# Mutating a minibinder against a phosphoribosyl 1,2-cyclic phosphate phosphodiesterase

The starting design is a 64-residue minibinder with three helices, set against phosphoribosyl 1,2-cyclic phosphate phosphodiesterase from Alphaproteobacteria. Every structure here is predicted, and every verdict on binding is computed from those models rather than measured.

Target sequence: MKITVLGCGSSGGVPLINGTWGNCNPNNPRNRRRRASILVENASRRILIDTSPDLRLQMLDASVDSLDAVLFTHDHADHCHGLDDLRAFAFHQGPIPAYMSEETQNCLAQRFGYALKSQSSATGLYRAILDDRIIDRKAFDVAGTAVRPFVQDHGLGQTTLGFRIGGFAYSTDLVDLPDASWKVLSNLDLWIVDCLQIKPHPTHSHLEKTLRWIEKIQPQKTILTHMNHSLDYDWLIRNCPEGVQPGYDGLTIDL

Starting design: QRRPRRSAALLAAFRALLRLAAERRGEKAAQALEEFWEEYFDDDDDDDDYFEELLFDLQYFLNN

The two are predicted to dock like this:
């Protein structure tokens, strides 16, 4: 199983489009961060997690020309606004299976109802982009790969989905985890986990909290994601414990 | 050095976000946000960038 970090930046990316690098050294290419997304390749199948606003270049740079499935963590713009570009894949292969919570489906239907198979007319000439499917907390099969969703607290009354695939788990856009979800995160080979900034935040984990979670779970390896412009790559390398590193765009891990 | 009190503009922006949080996410969310602000807001702290960036992120979050 091969995991590729397609993007590991915060909602505005690094740098922000106004040229703000914050604490990030602009001469280090690993500080240039696209919005958060990952690619999972297993048994010749390609599973994308989230359709970031950077999807086009993420797919081109990873040489991805087709997808077997998409998983959505939630419906915020930095996780779903790339979905229109998937029409190029859907034109040849038909609507792409897309898995999401009922809440995410409702929100996407309001903005992108034309793209969802559940919302499209059977007599229309325009094909849906996504074959949207509601998931709950039970494990399900994605093109021969077992996927286990788990609930995450995104703060202020919102939840997101994390995903476990074998010894790998992906946790973006969370400030905490409910007790049931901690049980899903035992015995990990790899955890890719949200670390927005050094200082506390009401909707994302911060460095000290994320490091406490890593000590609790004891994954074999941890990659930090969803990092804003306050978190310089080299500074994180020097300040993280062994087995923990910041992500960078294009980082690939074989499991 | 003695500092003036925190800008009324930052406090006004935060109160507008409390109203938006109550509208979009309910009163529990607004209360959680208020408790976060009271815990971490220090009007003797001149880290205006942290609080301005926080307000910017919350506006994004609550409108999505």

The binder lies mostly on target loops. Its first helix reaches target Q158, and its second covers target L156 and the stretch from P200 to P202. The third runs past target K199, H229 and P202 and ends beside target H76, A77 and D78. Each trial is compared with the working design, the best so far.

## Trial 1: N64Y

The binder's last residue, N64, rests on target H76 and hydrogen-bonds to the backbone of target A77. What does a tyrosine do here?

Result: Predicted affinity decreases. Y64 keeps H76 but loses the hydrogen bond, and binder D57 and Y60 also give up contacts. The bulky ring may displace this end of the helix. N64 stays.

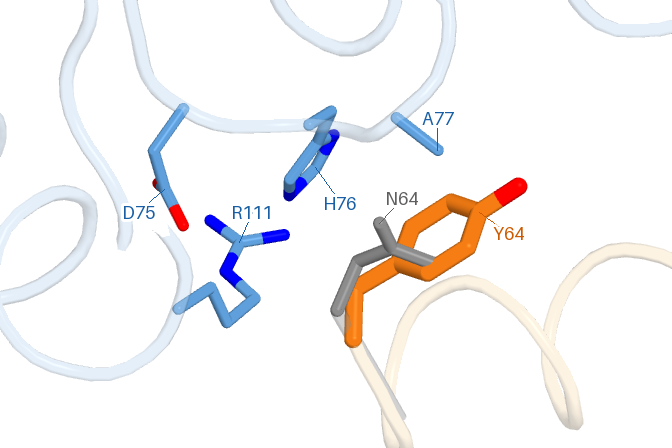
N64Y beside target H76, A77 and R111, with the old side chain gray, the new one orange and target residues blue. Only one of the repeated predictions is pictured each time, with dashes for its possible hydrogen bonds; a bond that most other predictions lack is treated as absent in the text.

## Trial 2: Y40K and F61L

Binder Y40 leans on target P200, while binder F61 nestles among target H76, H154, L156, Q158 and T203. How do lysine and leucine compare with these rings?

Result: The predicted effect is strongly negative, and neither mutation is kept. K40 still reaches P200, but L61 retains only T203. An underfilled pocket is a plausible cause, though the lysine may contribute.

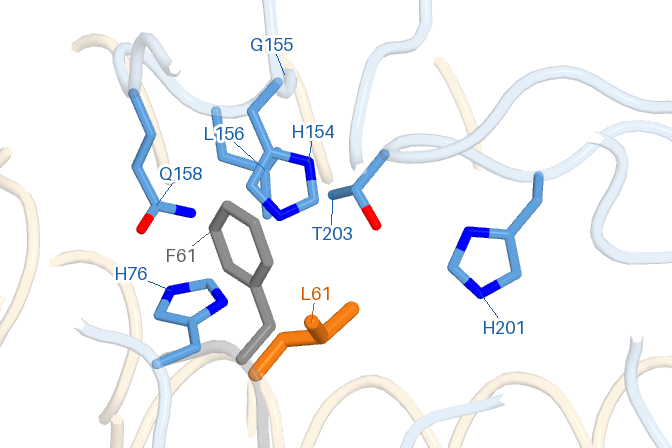
F61L among target H76, H154, L156, Q158 and T203.

## Trial 3: F36V

F36, on the binder's second helix, lies across target P200, H201 and P202. What happens when it becomes valine?

Result: F36V is expected to reduce affinity greatly, so F36 stays. The binder no longer has a reliable modelled position. Proline rings pair well with aromatic faces, and valine is probably too short to cover this stretch.

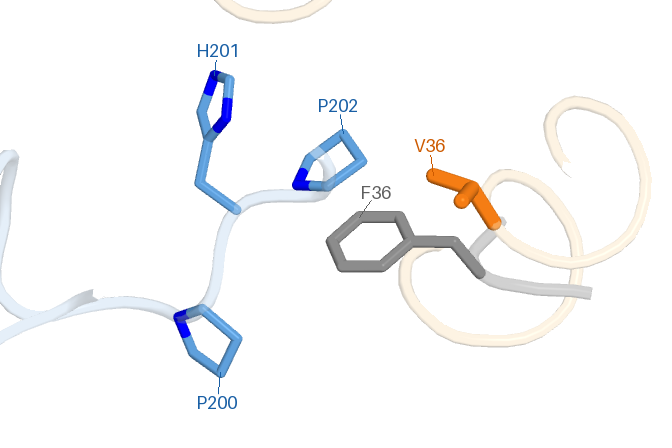
F36V beside target P200, H201 and P202.

## Trial 4: L58F

Binder L58, on the third helix, touches target P202. How does a phenylalanine fare against that proline?

Result: Predicted affinity decreases, and the leucine is retained. F58 touches the same proline and gains no partner, so the contacts leave the decline unexplained.

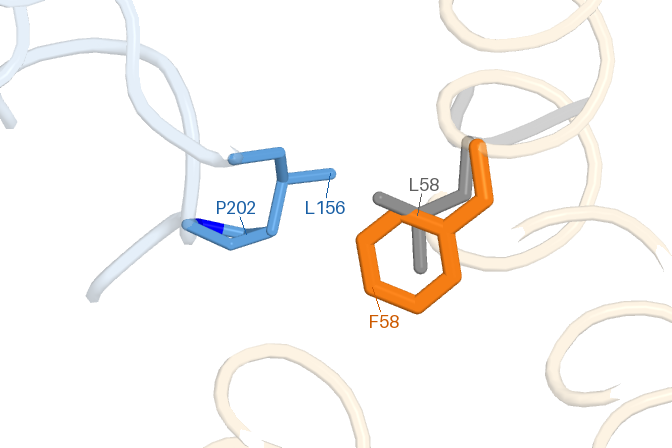
L58F near target L156 and P202.

## Trial 5: L54V

One turn earlier, binder L54 sits against target H201 and P202. What follows from shortening it to valine?

Result: Predicted affinity is essentially unchanged, and L54 stays. V54 holds P202 but releases H201, while binder D57 settles against H201 and binder Y50 against target P200. These gains may offset the loss.

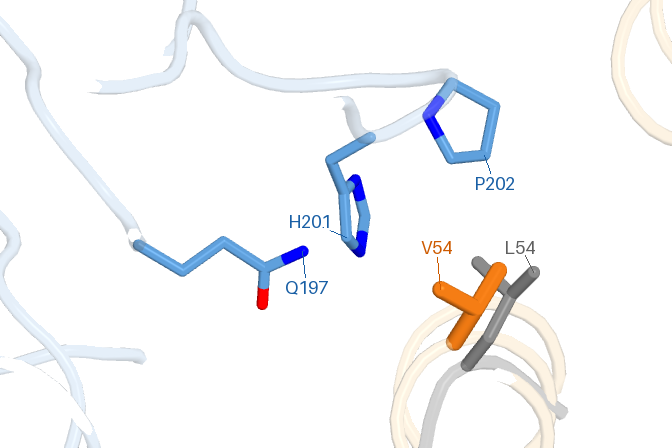
L54V near target Q197, H201 and P202.

## Trial 6: L58E

Binder L58 offers target P202 a nonpolar surface. What if a glutamate takes its place?

Result: The predicted effect is large and negative, so the mutation is dropped. No dependable binding arrangement emerges. A carboxylate beside proline would likely shed water without finding a compensating charge.

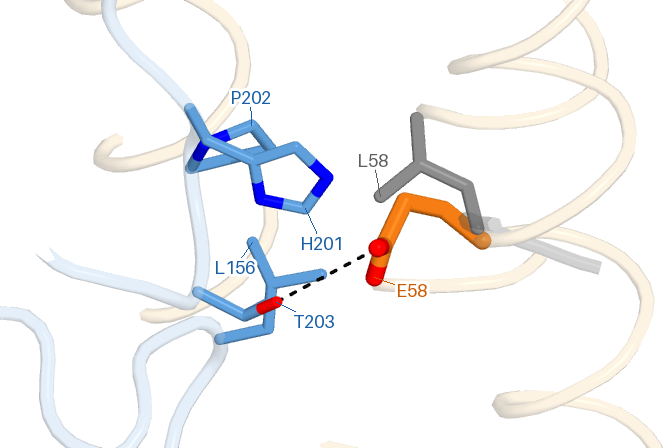
L58E near target L156, H201, P202 and T203.

## Trial 7: L54F

Binder L54 meets both target H201 and P202. How does the site respond to phenylalanine?

Result: This mutation is expected to reduce affinity and is set aside. F54 keeps both partners, but its bulk seems to shift the helix. Binder D47 loses its salt bridge to target K199, binder Y50 its bond to the target P200 backbone, and binder L58 its contact with P202. New hydrogen bonds to target Q197 and A77 apparently do not compensate.

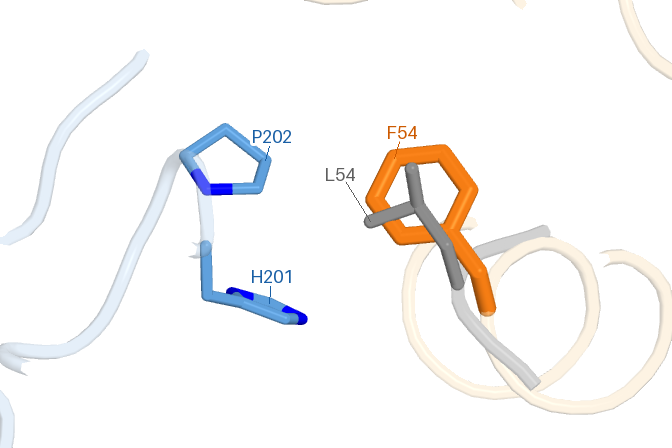
L54F against target H201 and P202.

## Trial 8: F61V

Binder F61 occupies the pocket lined by target H76, H154, L156, Q158 and T203. What does valine do there?

Result: Predicted affinity decreases, leaving F61 in place. V61 only grazes H76, Q158 and T203. With no accompanying mutation, this trial supports the idea that the pocket favors a large side chain.

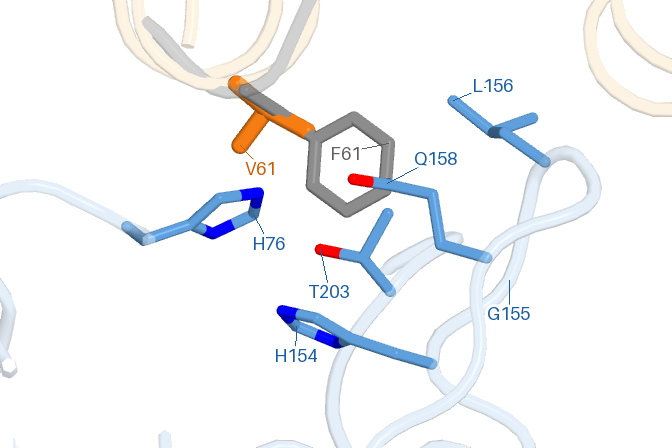
F61V among target H76, H154, L156, Q158 and T203.

## Trial 9: L33Y and L62K

Binder L33, on the second helix, and L62, on the third, each just brush target L156. What comes of making them tyrosine and lysine?

Result: Predicted affinity decreases sharply, and both leucines stay. The modelled placement becomes too uncertain to read contacts from. The leucines may help hold the binder's helices together, but neither mutation can be singled out.

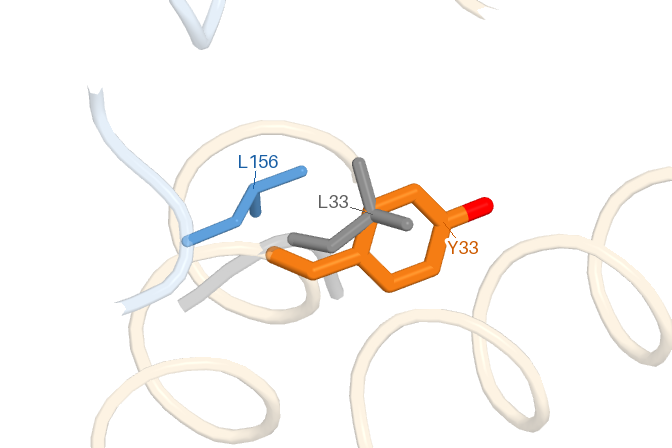
L33Y near target L156.

## Trial 10: R25K and F36A

Binder R25, on the first helix, lies against target Q158 and hydrogen-bonds to it. Binder F36 covers target P200 through P202. How do lysine and alanine perform?

Result: The pair is expected to reduce affinity substantially and is discarded. K25 preserves the hydrogen bond without the packing, and A36 makes no consistent target contact. Losing the ring fits the F36V outcome, although the lysine's share is unknown.

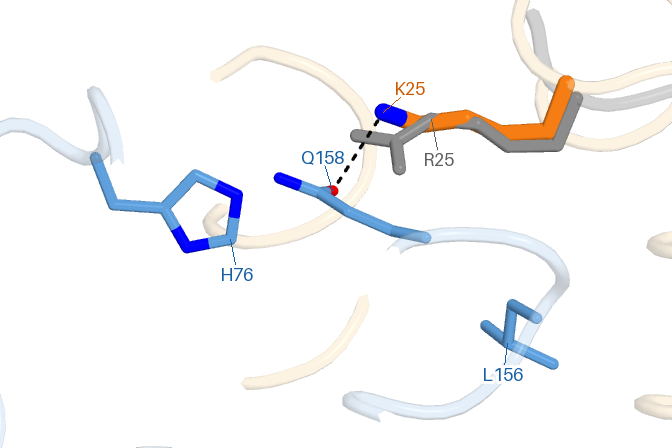
R25K near target H76, L156 and Q158.

## Trial 11: L33I and L58I

Binder L33 skims target L156, and binder L58 rests on target P202. What changes if both become isoleucine?

Result: The predicted effect is neutral, and the working design stands. I33 presses more closely on L156 and I58 keeps P202, while binder L54 slips off target H201. Similar size and hydrophobicity probably make this pair tolerable.

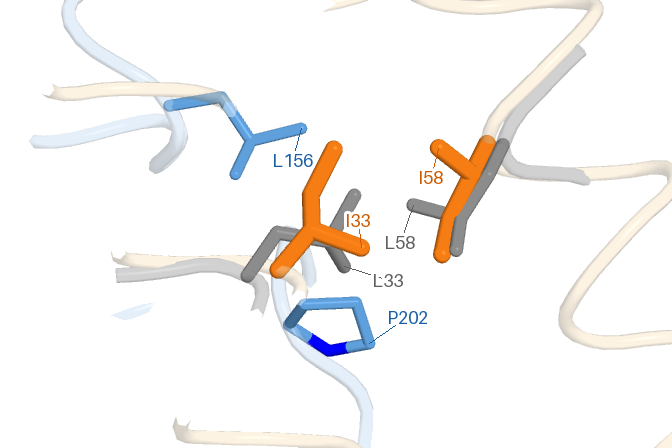
L33I and L58I near target L156 and P202.

## Trial 12: E53D

E53, on the binder's third helix, hydrogen-bonds to target H229. What does shortening it to aspartate do?

Result: Predicted affinity increases, and E53D enters the working design. D53 keeps the bond, while binder L33 takes over from binder L58 against target P202. The shorter acid may hold H229 with less flexibility to surrender, or let the helices settle differently.

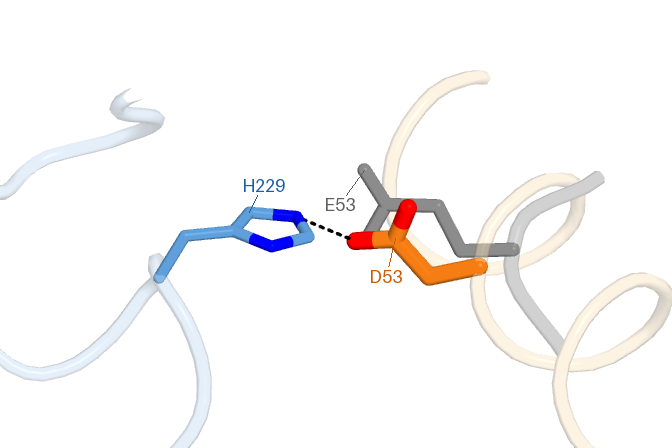
E53D beside target H229.

## Trial 13: F61K

Binder F61 fills the space between target H76, H154, L156, Q158 and T203, with acidic target residues nearby. How does lysine fare?

Result: The predicted effect is strongly negative, so F61 remains. K61 forms salt bridges with target D78 and D173, but of the ring's partners it keeps only H76. Binder Y60 also loses its side-chain bond to D78. The new charge pairs seem unable to repay the lost packing and the cost of burying a charge.

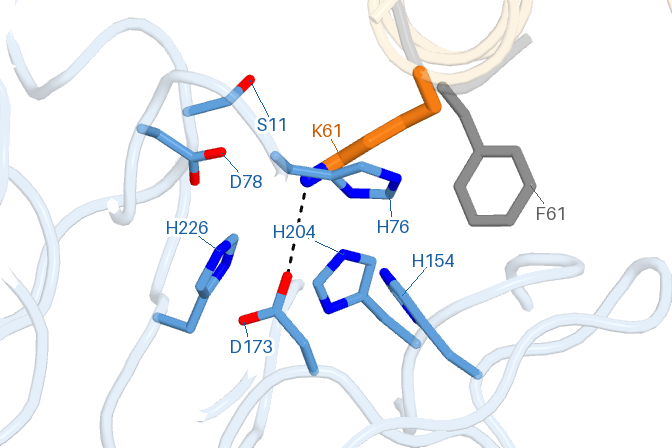
F61K among target H76, D78, H154 and D173.

## Trial 14: F36L and D53L

Binder F36 spans target P200, H201 and P202, and binder D53 hydrogen-bonds to target H229. What happens with leucine at both positions?

Result: Predicted affinity decreases steeply, and neither is adopted. L36 reaches only P202, while L53 touches H229 but cannot hydrogen-bond to it. Either loss, or both, could be responsible.

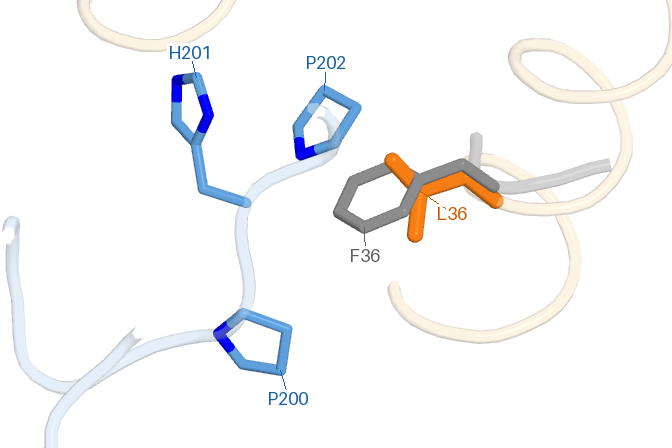
F36L beside target P200, H201 and P202.

## Trial 15: R25Q and F36Y

Binder R25 bonds to and leans on target Q158, while binder F36 lies over target P200 through P202. What do glutamine and tyrosine bring?

Result: Together they are expected to reduce affinity, so both are left behind. Q25 touches Q158 without a hydrogen bond. Y36 keeps the ring's packing and adds bonds to the P200 and H201 backbone. The lost arginine bond may outweigh these, but tyrosine is not tested alone.

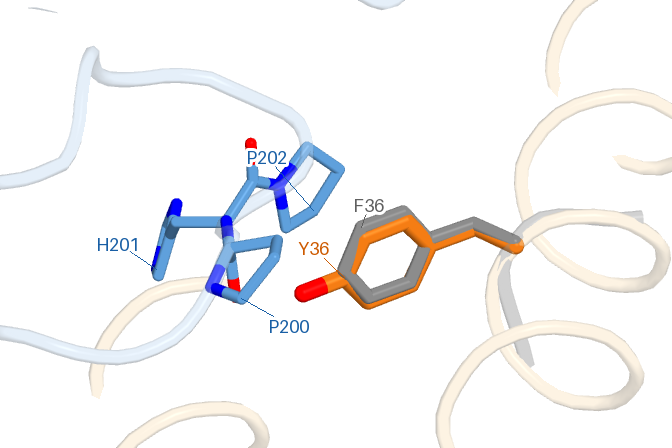
F36Y beside target P200, H201 and P202.

## Trial 16: D47S

D47, early in the binder's third helix, forms a salt bridge with target K199. What is the effect of serine?

Result: Predicted affinity holds about level, and D47 stays. S47 hardly reaches K199, which suggests that the bridge adds little, as is common for charge pairs open to water.

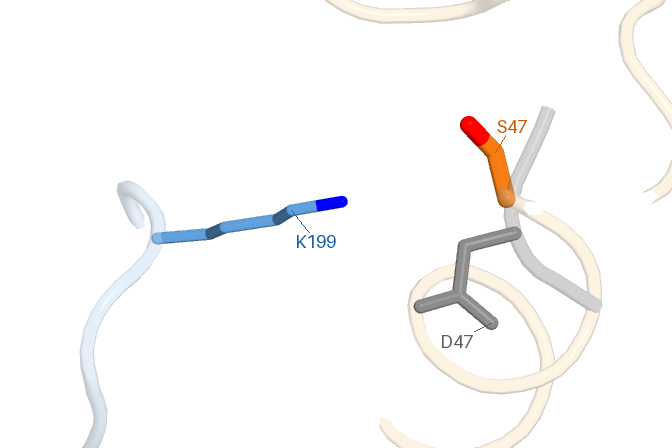
D47S beside target K199.

## Trial 17: L54V and N64Q

Binder L54 now sits on target P202. Binder N64 touches target H76 and bonds to the target A77 backbone. How do valine and glutamine do together?

Result: The pair is expected to enhance affinity, and both join the working design. V54 and Q64 preserve those contacts, and binder L58 returns to P202. A smaller residue at 54 and a longer amide at 64 may let the helix seat better. L54V was neutral before E53D, but that different background prevents crediting N64Q alone.

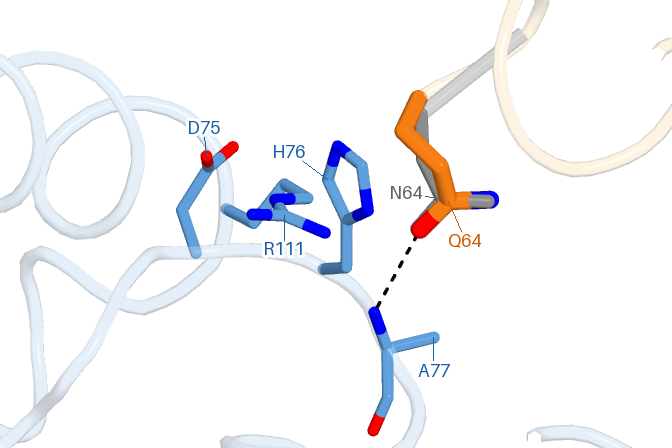
N64Q beside target H76, A77 and R111.

## What this target wants from a binder

The best design carries E53D, L54V and N64Q. Its predicted affinity is far above that of the start, and its interface is modelled with confidence.

Final design: QRRPRRSAALLAAFRALLRLAAERRGEKAAQALEEFWEEYFDDDDDDDDYFEDVLFDLQYFLNQ

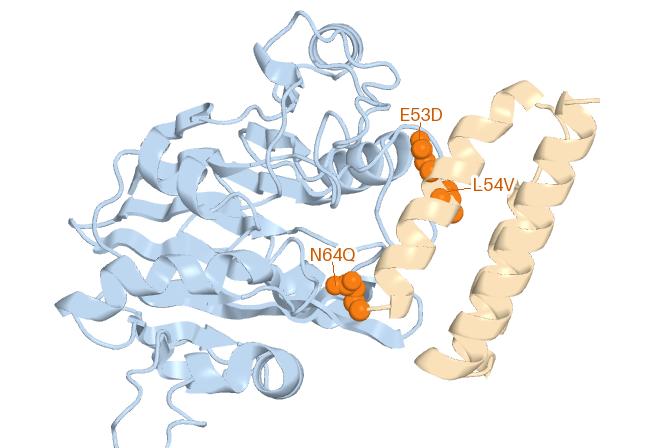
The final complex, with the target pale blue, the binder pale orange and the side chains that differ from the start as orange spheres.

The predictions favor phenylalanine at binder position 36, across target P200 through P202, and at 61, in the pocket around target H76, H154 and T203. Every trial that removes either aromatic ring lowers predicted affinity. Near target P202, they favor modest aliphatic side chains, such as valine at binder position 54 and leucine at 58.

Among polar contacts, they favor aspartate at binder position 53 for target H229 and an amide at 64 for the target A77 backbone. Binder R25 on target Q158 looks worth keeping, though it is never changed alone, whereas the salt bridge from binder D47 appears dispensable. Binder Y50, D57 and Y60 also hydrogen-bond to the target, but their importance is untested.

The predictions argue against small side chains at binder positions 36 and 61, aromatic bulk at 54, 58 or 64, glutamate at 58, and lysine at 61, even though it finds salt bridges there.